# Mutating a minibinder against a Microlunatus protein

The target is the pyridoxamine 5'-phosphate oxidase putative domain-containing protein from Microlunatus.

Target sequence, possibly a single domain: MDASAPRPRRFNALPATECTARLQLGKVGRVGWNTTDGPLVLPVTYVYRDGQIIFRTSPYGVLSELRNVRQVAFEIDDFDVVSRTGWSVMARGWAKAAVKPDELVALWNEPDPVPWAAGNRPLFIIISPEQVSGREIVG

Starting binder: DRLREDPGMREHLRVFGEVVFEEARREGLSEREAKARAKRSEAEVKSMLYEQAARAGDADRMARLQEEIDRLHREIDRL

Computed backbone of the complex, before any changes:
């Protein structure tokens, strides 16, 4: 190997347990879905609980359409451009509103992360993953 | 006077009721049946909050929640 060239980085699939650990520690992710006007991707603050990804939104914004049982992708990542290492995790599944009394009460007992946008966000959206995958780039 | 309510909880319960109603309508329930389900679900949430207030010794919140639960049941009876 040429000593003057940077070392190639290694690309690894993350095991399911590592994907879950990353989801459990994360605070911000991206939810993507298809709308009638094409695909959208928007950031949300979230919690991961009991195998589900949960975020709050306005009942009047574009994210509120996820209350109606929609297919989604949810993605988190963390990359360092200097070291050229990092990882990503993607969950694919279905979003819907929280509709069970015990779900709502449990969600109120969770501290919220600091919201990205100002405003009242009383609608809880639950993403139930069917597929979770992840990859990492290491040195 | 001052039945102090958590403003966030009130808004969440209102939105929750709307969502339960909408889901019931998508399942094919009539408007009346969907309203009844939404109100019963709201009453169930408030019953769970009542038990939390009892464990905390918060008598003012217990009384407020009980009146709201009773009102919901009266509304269901009138559907």
């Amino acid at each position: 190997m040429d000593a003057s060239a940077p070392r190639p980085r290694r690309f690894n699939a993350l095991p399911a347990t590592e994907c879950t650990a990353r989801l459990q520690l994360g605070k911000v992710g991206r939810v993507g879905w298809n709308t009638t006007d094409g695909p959208l991707v928007l950031p949300v603050t979230y919690v991961y609980r009991d195998g589900q990804i949960i975020f709050r939104t306005s009942p009047y914004g574009v994210l509120s359409e996820l209350r109606n049982v929609r297919q989604v992708a949810f993605e988190i990542d963390d990359f360092d451009v200097v070291s050229r290492t990092g990882w990503s995790v993607m969950a694919r599944g279905w979003a819907k509103a929280a509709v069970k009394p015990d779900e709502l009460v449990a969600l109120w007992n969770e501290p919220d992360p600091v919201p990205w946008a100002a405003g009242n966000r009383p609608l809880f959206i639950i993403i139930s993953p069917e597929q979770v995958s992840g990859r990492e780039i290491v040195g | 006077d001052r039945l102090r309510e958590d403003p966030g909880m009130r808004e969440h319960l209102r939105v929750f009721g709307e969502v339960v109603f909408e889901e019931a309508r998508r399942e094919g329930l009539s408007e009346r049946e969907a309203k009844a389900r939404a109100k019963r679900s709201e009453a169930e949430v408030k019953s769970m909050l009542y038990e939390q207030a009892a464990r905390a010794g918060d008598a003012d919140r217990m009384a407020r929640l009980q009146e709201e639960i009773d009102r919901l049941h009266r509304e269901i009876d009138r559907l």

All structures and binding effects here are computed, and would need experiments to confirm them.

## 1. H12I

I'm tempted to drop H12I. Would that mean missing a better binder?

Result: Yes, it is predicted to bind better and becomes the reference. In the binder's first helix, Ile12 keeps histidine's contacts with target Trp108, Pro122 and Phe124 and adds Leu104. This hydrophobic patch probably prefers a nonpolar side chain.

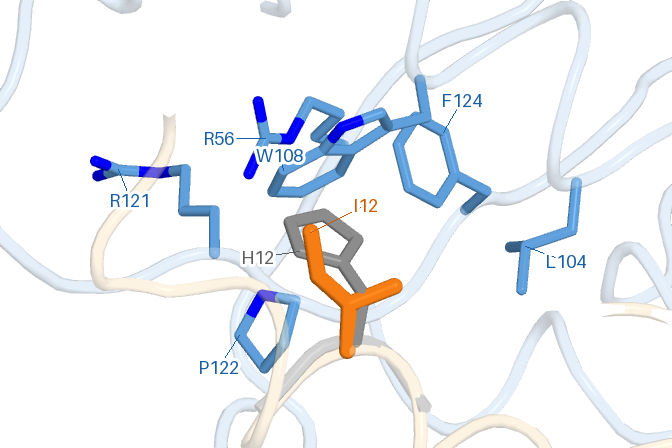
H12I, with the old side chain gray, the new one orange, and target residues including Leu104, Trp108, Pro122 and Phe124 blue. Dashes in these pictures mark polar contacts in a single prediction; the text follows the consensus of the predictions, so the two can differ.

## 2. G8E/M9F

Does G8E/M9F push the predicted affinity up or down?

Result: Up, and this mutant becomes the reference. In the first helix, Gly8 only grazes target Trp108, whereas Glu8 rests against it and forms a salt bridge with target Arg56. Binder Phe9, like methionine, lies against Trp108. Either the charge pair or the aromatic packing could explain the gain.

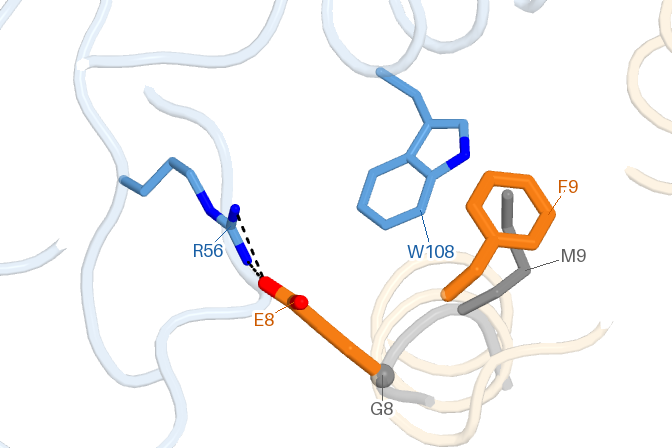
G8E/M9F beside target Arg56 and Trp108.

## 3. F9L/F16I

Is F9L/F16I predicted to be a stronger binder?

Result: No, a much weaker one. Binder Leu9 still meets target Trp108. Further along that helix, Phe16 spans target Ala98 through Pro101 plus Leu104, but Ile16 reaches only Val99 and Leu104, and nearby binder residues lose contacts too. Removing this broad ring is a plausible cause, though F9L may contribute.

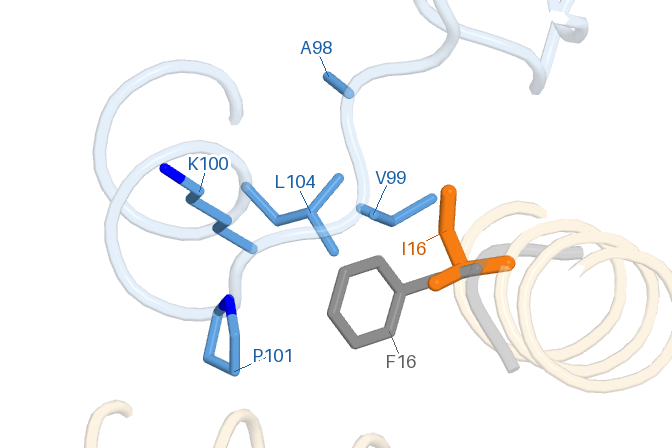
F16I with target Ala98 through Pro101 and Leu104.

## 4. E23W/M48W

Would dropping E23W/M48W cost me a better binder?

Result: No, drop it; predicted binding declines sharply. First-helix Trp23 gains target Val69 but gives up the salt bridge to Lys96. Second-helix Trp48 keeps target Val105 but leaves Pro101 and Asp102 for Asn109. The lost charge, the added bulk or both may be responsible.

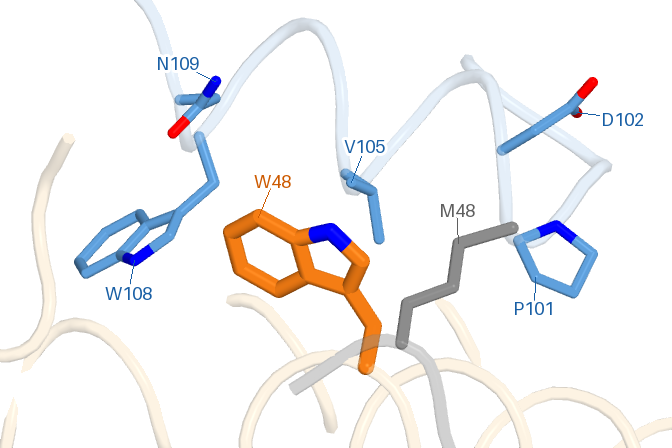
M48W near target Pro101, Asp102, Val105 and Asn109.

## 5. L3Y/E11Q

Which way does L3Y/E11Q move the computed affinity?

Result: Neither direction, it seems, so the reference stands. In a binder loop, Leu3 only brushes target Trp108, and Tyr3 finds no lasting partner. First-helix Gln11 sits against target Pro122 as glutamate does, suggesting that this contact needs no charge.

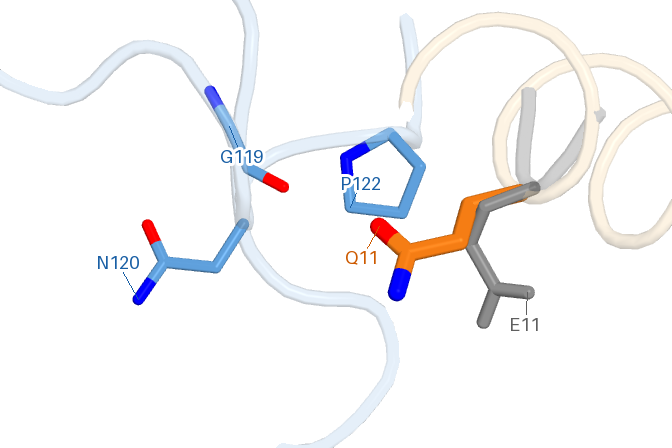
E11Q beside target Gly119, Asn120 and Pro122.

## 6. M48L

Is the M48L mutant expected to bind more strongly?

Result: No, about as well, and the reference is unchanged. Binder Leu48 covers target Pro101, Asp102 and Val105 just as methionine does, consistent with their similar size and nonpolar character.

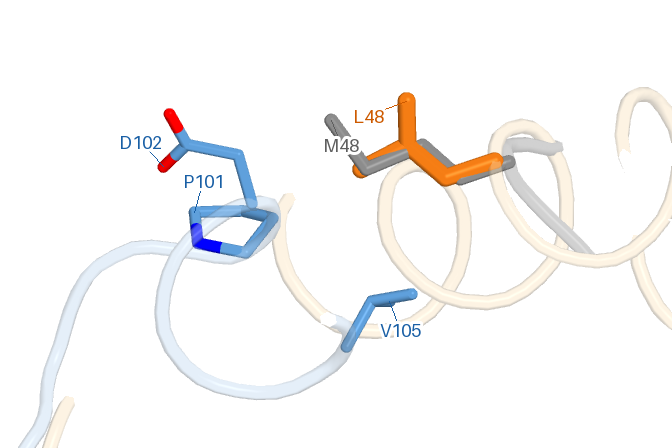
M48L against target Pro101, Asp102 and Val105.

## 7. V20N/E44D

If I leave out V20N/E44D, do I miss a better binder?

Result: No, predicted binding is about the same, so it is set aside. First-helix Asn20 stays against target Val99 and adds a hydrogen bond to its backbone, perhaps only repaying the cost of taking an amide out of water. Second-helix Asp44 preserves the contact with target Pro101.

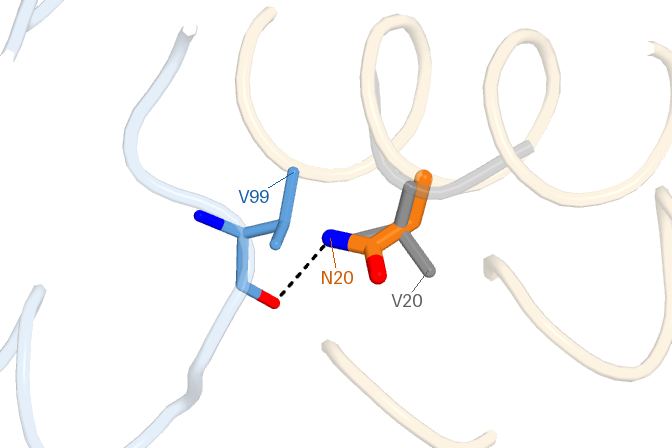
V20N beside target Val99.

## 8. M48I

Does M48I raise or lower the modelled affinity?

Result: Neither, apparently, and the reference stays. Binder Ile48 retains target Pro101, Asp102 and Val105, so this site seems to tolerate branching. Binder Val19 loses touch with target Val99 at no evident cost.

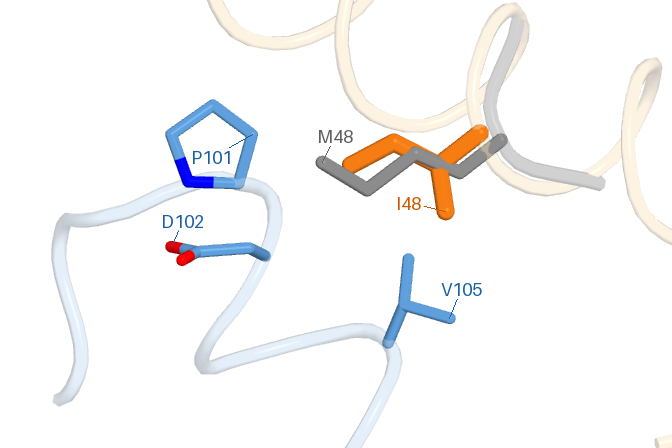
M48I with target Pro101, Asp102 and Val105.

## 9. L13M

Does L13M make a stronger binder?

Result: No, it is predicted to bind about as well and is not kept. Leucine and methionine at this first-helix position both just skim target Leu104, which probably leaves little to gain or lose.

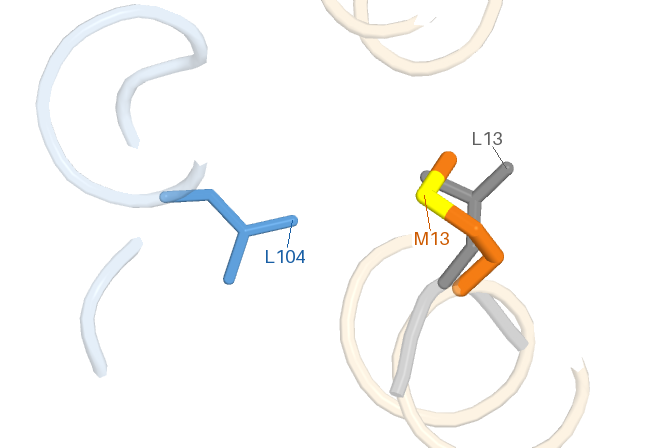
L13M near target Leu104.

## 10. E23R

Would I lose a better binder by discarding E23R?

Result: No, discard it; predicted binding declines. Binder Glu23 pairs with target Lys96 and leans on Val99. Arginine trades both for a hydrogen bond to the backbone of target Arg67. An acidic side chain seems better suited beside the positive lysine.

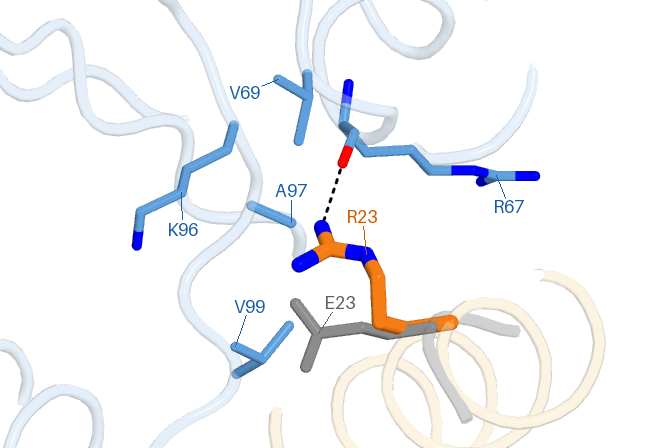
E23R among target Arg67, Lys96 and Val99.

## 11. L3H

In your opinion, does L3H push predicted affinity up or down?

Result: Neither, it seems, so the reference keeps Leu3. Histidine gives up a glancing contact with target Trp108 and settles on nothing else. This loop position appears to contribute little.

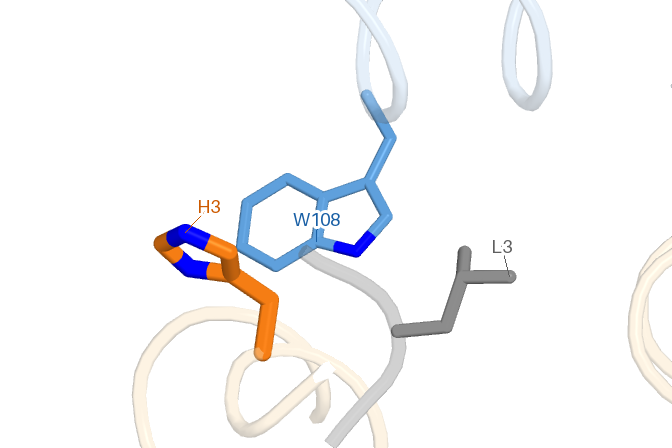
L3H near target Trp108, with the old binder laid onto the new pose.

## 12. V19A/M48L/R61E

Is V19A/M48L/R61E a stronger binder in the predictions?

Result: Yes, stronger, and all three mutations enter the reference. First-helix Val19 presses on target Ala97 and Val99, while Ala19 hardly reaches them. Binder Leu48 keeps methionine's partners, and third-helix position 61 has no stable target contact before or after. The contacts do not explain the gain. M48L alone is neutral, which points to the other mutations or the combination.

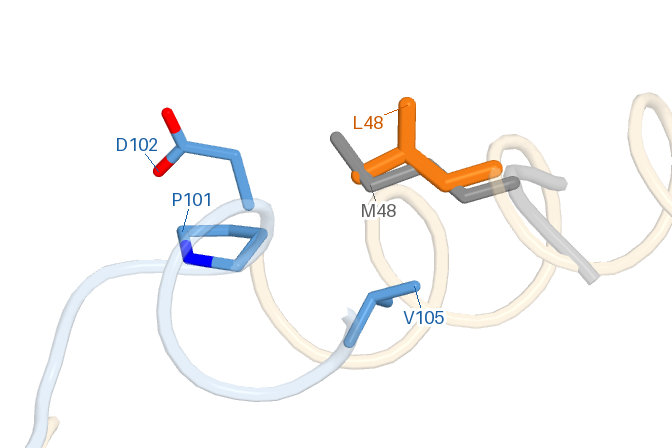
M48L beside target Pro101, Asp102 and Val105.

## 13. E11W/L48Y

I'm tempted to skip E11W/L48Y. Would I overlook a better binder?

Result: No, skip it; computed binding falls steeply. Binder Trp11 adds target Pro59, Tyr60 and Asn120 to the existing Pro122 contact. Binder Tyr48 keeps leucine's partners, but neighboring Leu49 loses target Val105. A large aromatic at 48 may fit poorly, as suspected for tryptophan, though neither is tested alone.

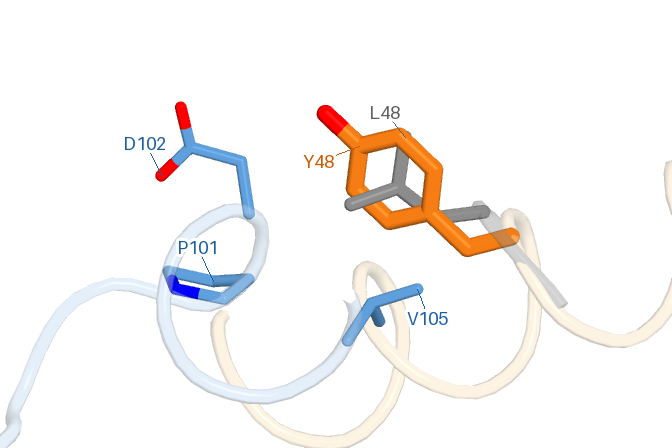
L48Y against target Pro101, Asp102 and Val105.

## 14. F9M/I12H

Does F9M/I12H send the expected affinity up or down?

Result: Down, so the reference holds. Binder Met9 still touches target Trp108. Binder His12 hydrogen-bonds to target Trp108 and the Pro122 backbone but loses Leu104, and binder Glu8 and Val45 also lose some packing. This agrees with the nonpolar preference inferred from H12I, although F9M may share the cost.

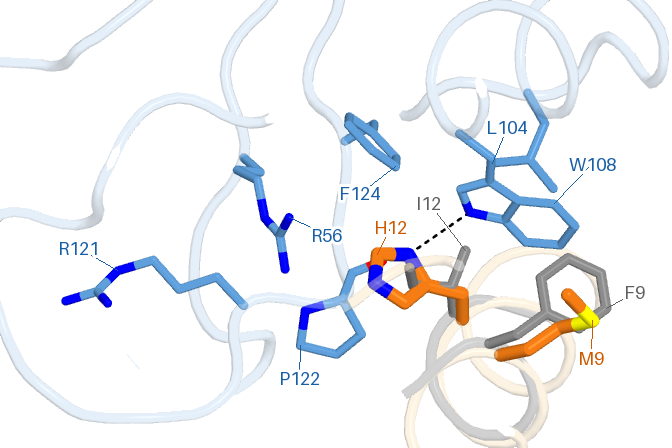
F9M/I12H with target Leu104, Trp108, Pro122 and Phe124.

## 15. E8Q/E18K/E23H

Is E8Q/E18K/E23H a stronger binder?

Result: No, it is predicted to be far weaker. In the reference's first helix, Glu8, Glu18 and Glu23 form salt bridges with target Arg56, Arg67 and Lys96, respectively. The mutant cannot be placed reliably, so its contacts are unknown. Removing or reversing these charges plausibly spoils the match to a positive surface.

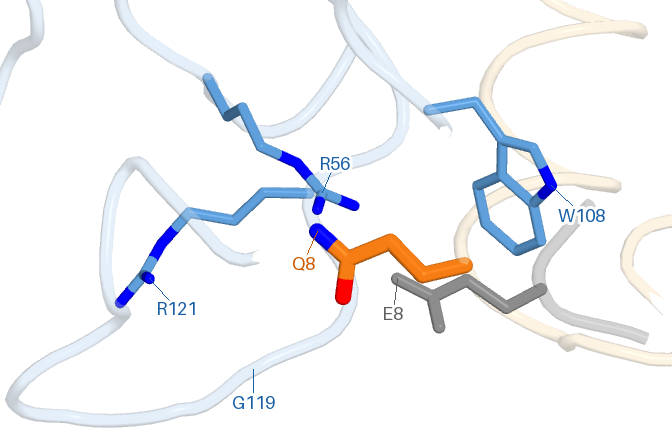
E8Q near target Arg56 and Trp108, with the mutant laid onto the earlier design's pose.

## 16. E8L/A19V

Would removing E8L/A19V from the panel mean missing a better binder?

Result: No, remove it; modelled binding declines. Binder Leu8 cannot form the salt bridge to target Arg56 and scarcely meets Trp108. Binder Val19 regains contact with target Ala97. The lost charge pair is a likely cause, but restoring valine may also undo the gain in mutant 12.

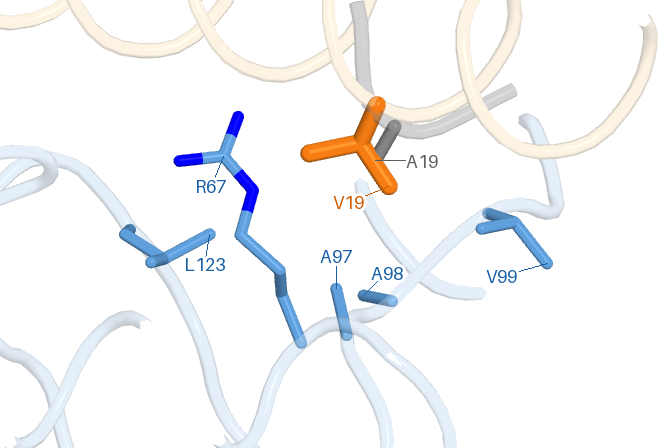
A19V near target Ala97, Ala98 and Val99.

## 17. R2W/L3I/V45M

Which way does R2W/L3I/V45M push predicted affinity?

Result: Far down, and it is not kept. In the binder's loop, position 2 still lacks a steady partner and position 3 still grazes target Trp108. Second-helix Met45 meets target Pro101, Leu104 and Val105 as valine does, while binder Phe16 loses target Ala98 and binder Arg14 gains a hydrogen bond to target Tyr60. Methionine might crowd the interface, but these small shifts do not explain so large a drop.

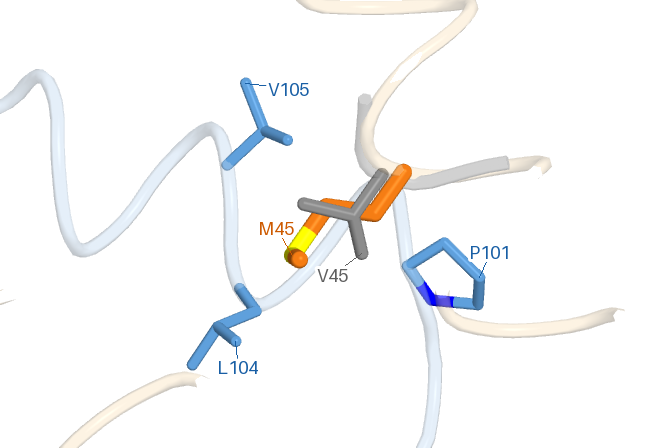
V45M against target Pro101, Leu104 and Val105.

## What does this target want from a binder?

The best design is mutant 12, carrying G8E/M9F/H12I/V19A/M48L/R61E. It is predicted to bind far better than the start, with a confidently modelled interface.

Final sequence: DRLREDPEFREILRVFGEAVFEEARREGLSEREAKARAKRSEAEVKSLLYEQAARAGDADEMARLQEEIDRLHREIDRL

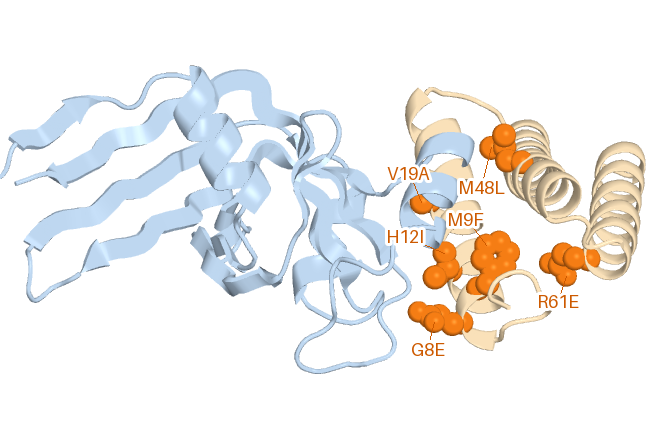
The final complex, with the target pale blue, the binder pale orange and side chains that differ from the start as orange spheres.

The predictions favor a hydrophobic center bordered by acidic residues. On the binder's first helix, nonpolar Ile12 suits the patch of target Leu104, Trp108, Pro122 and Phe124. The best design also has aromatic Phe9 against target Trp108, Phe16 across the target's Ala98 to Pro101 stretch, and a small Ala19, though none is tested alone. Around them, binder Glu8 pairs with target Arg56, Glu18 and Glu22 with target Arg67, and Glu23 with target Lys96.

On the second helix, the predictions favor modest nonpolar side chains facing target Pro101 and Val105: valine at 45, and leucine, isoleucine or methionine at 48. They disfavor histidine at 12 and arginine at 23. On the less certain evidence of combined mutations, they also argue against removing the salt-bridging glutamates, shrinking Phe16, lengthening Val45 or placing a large aromatic at 48.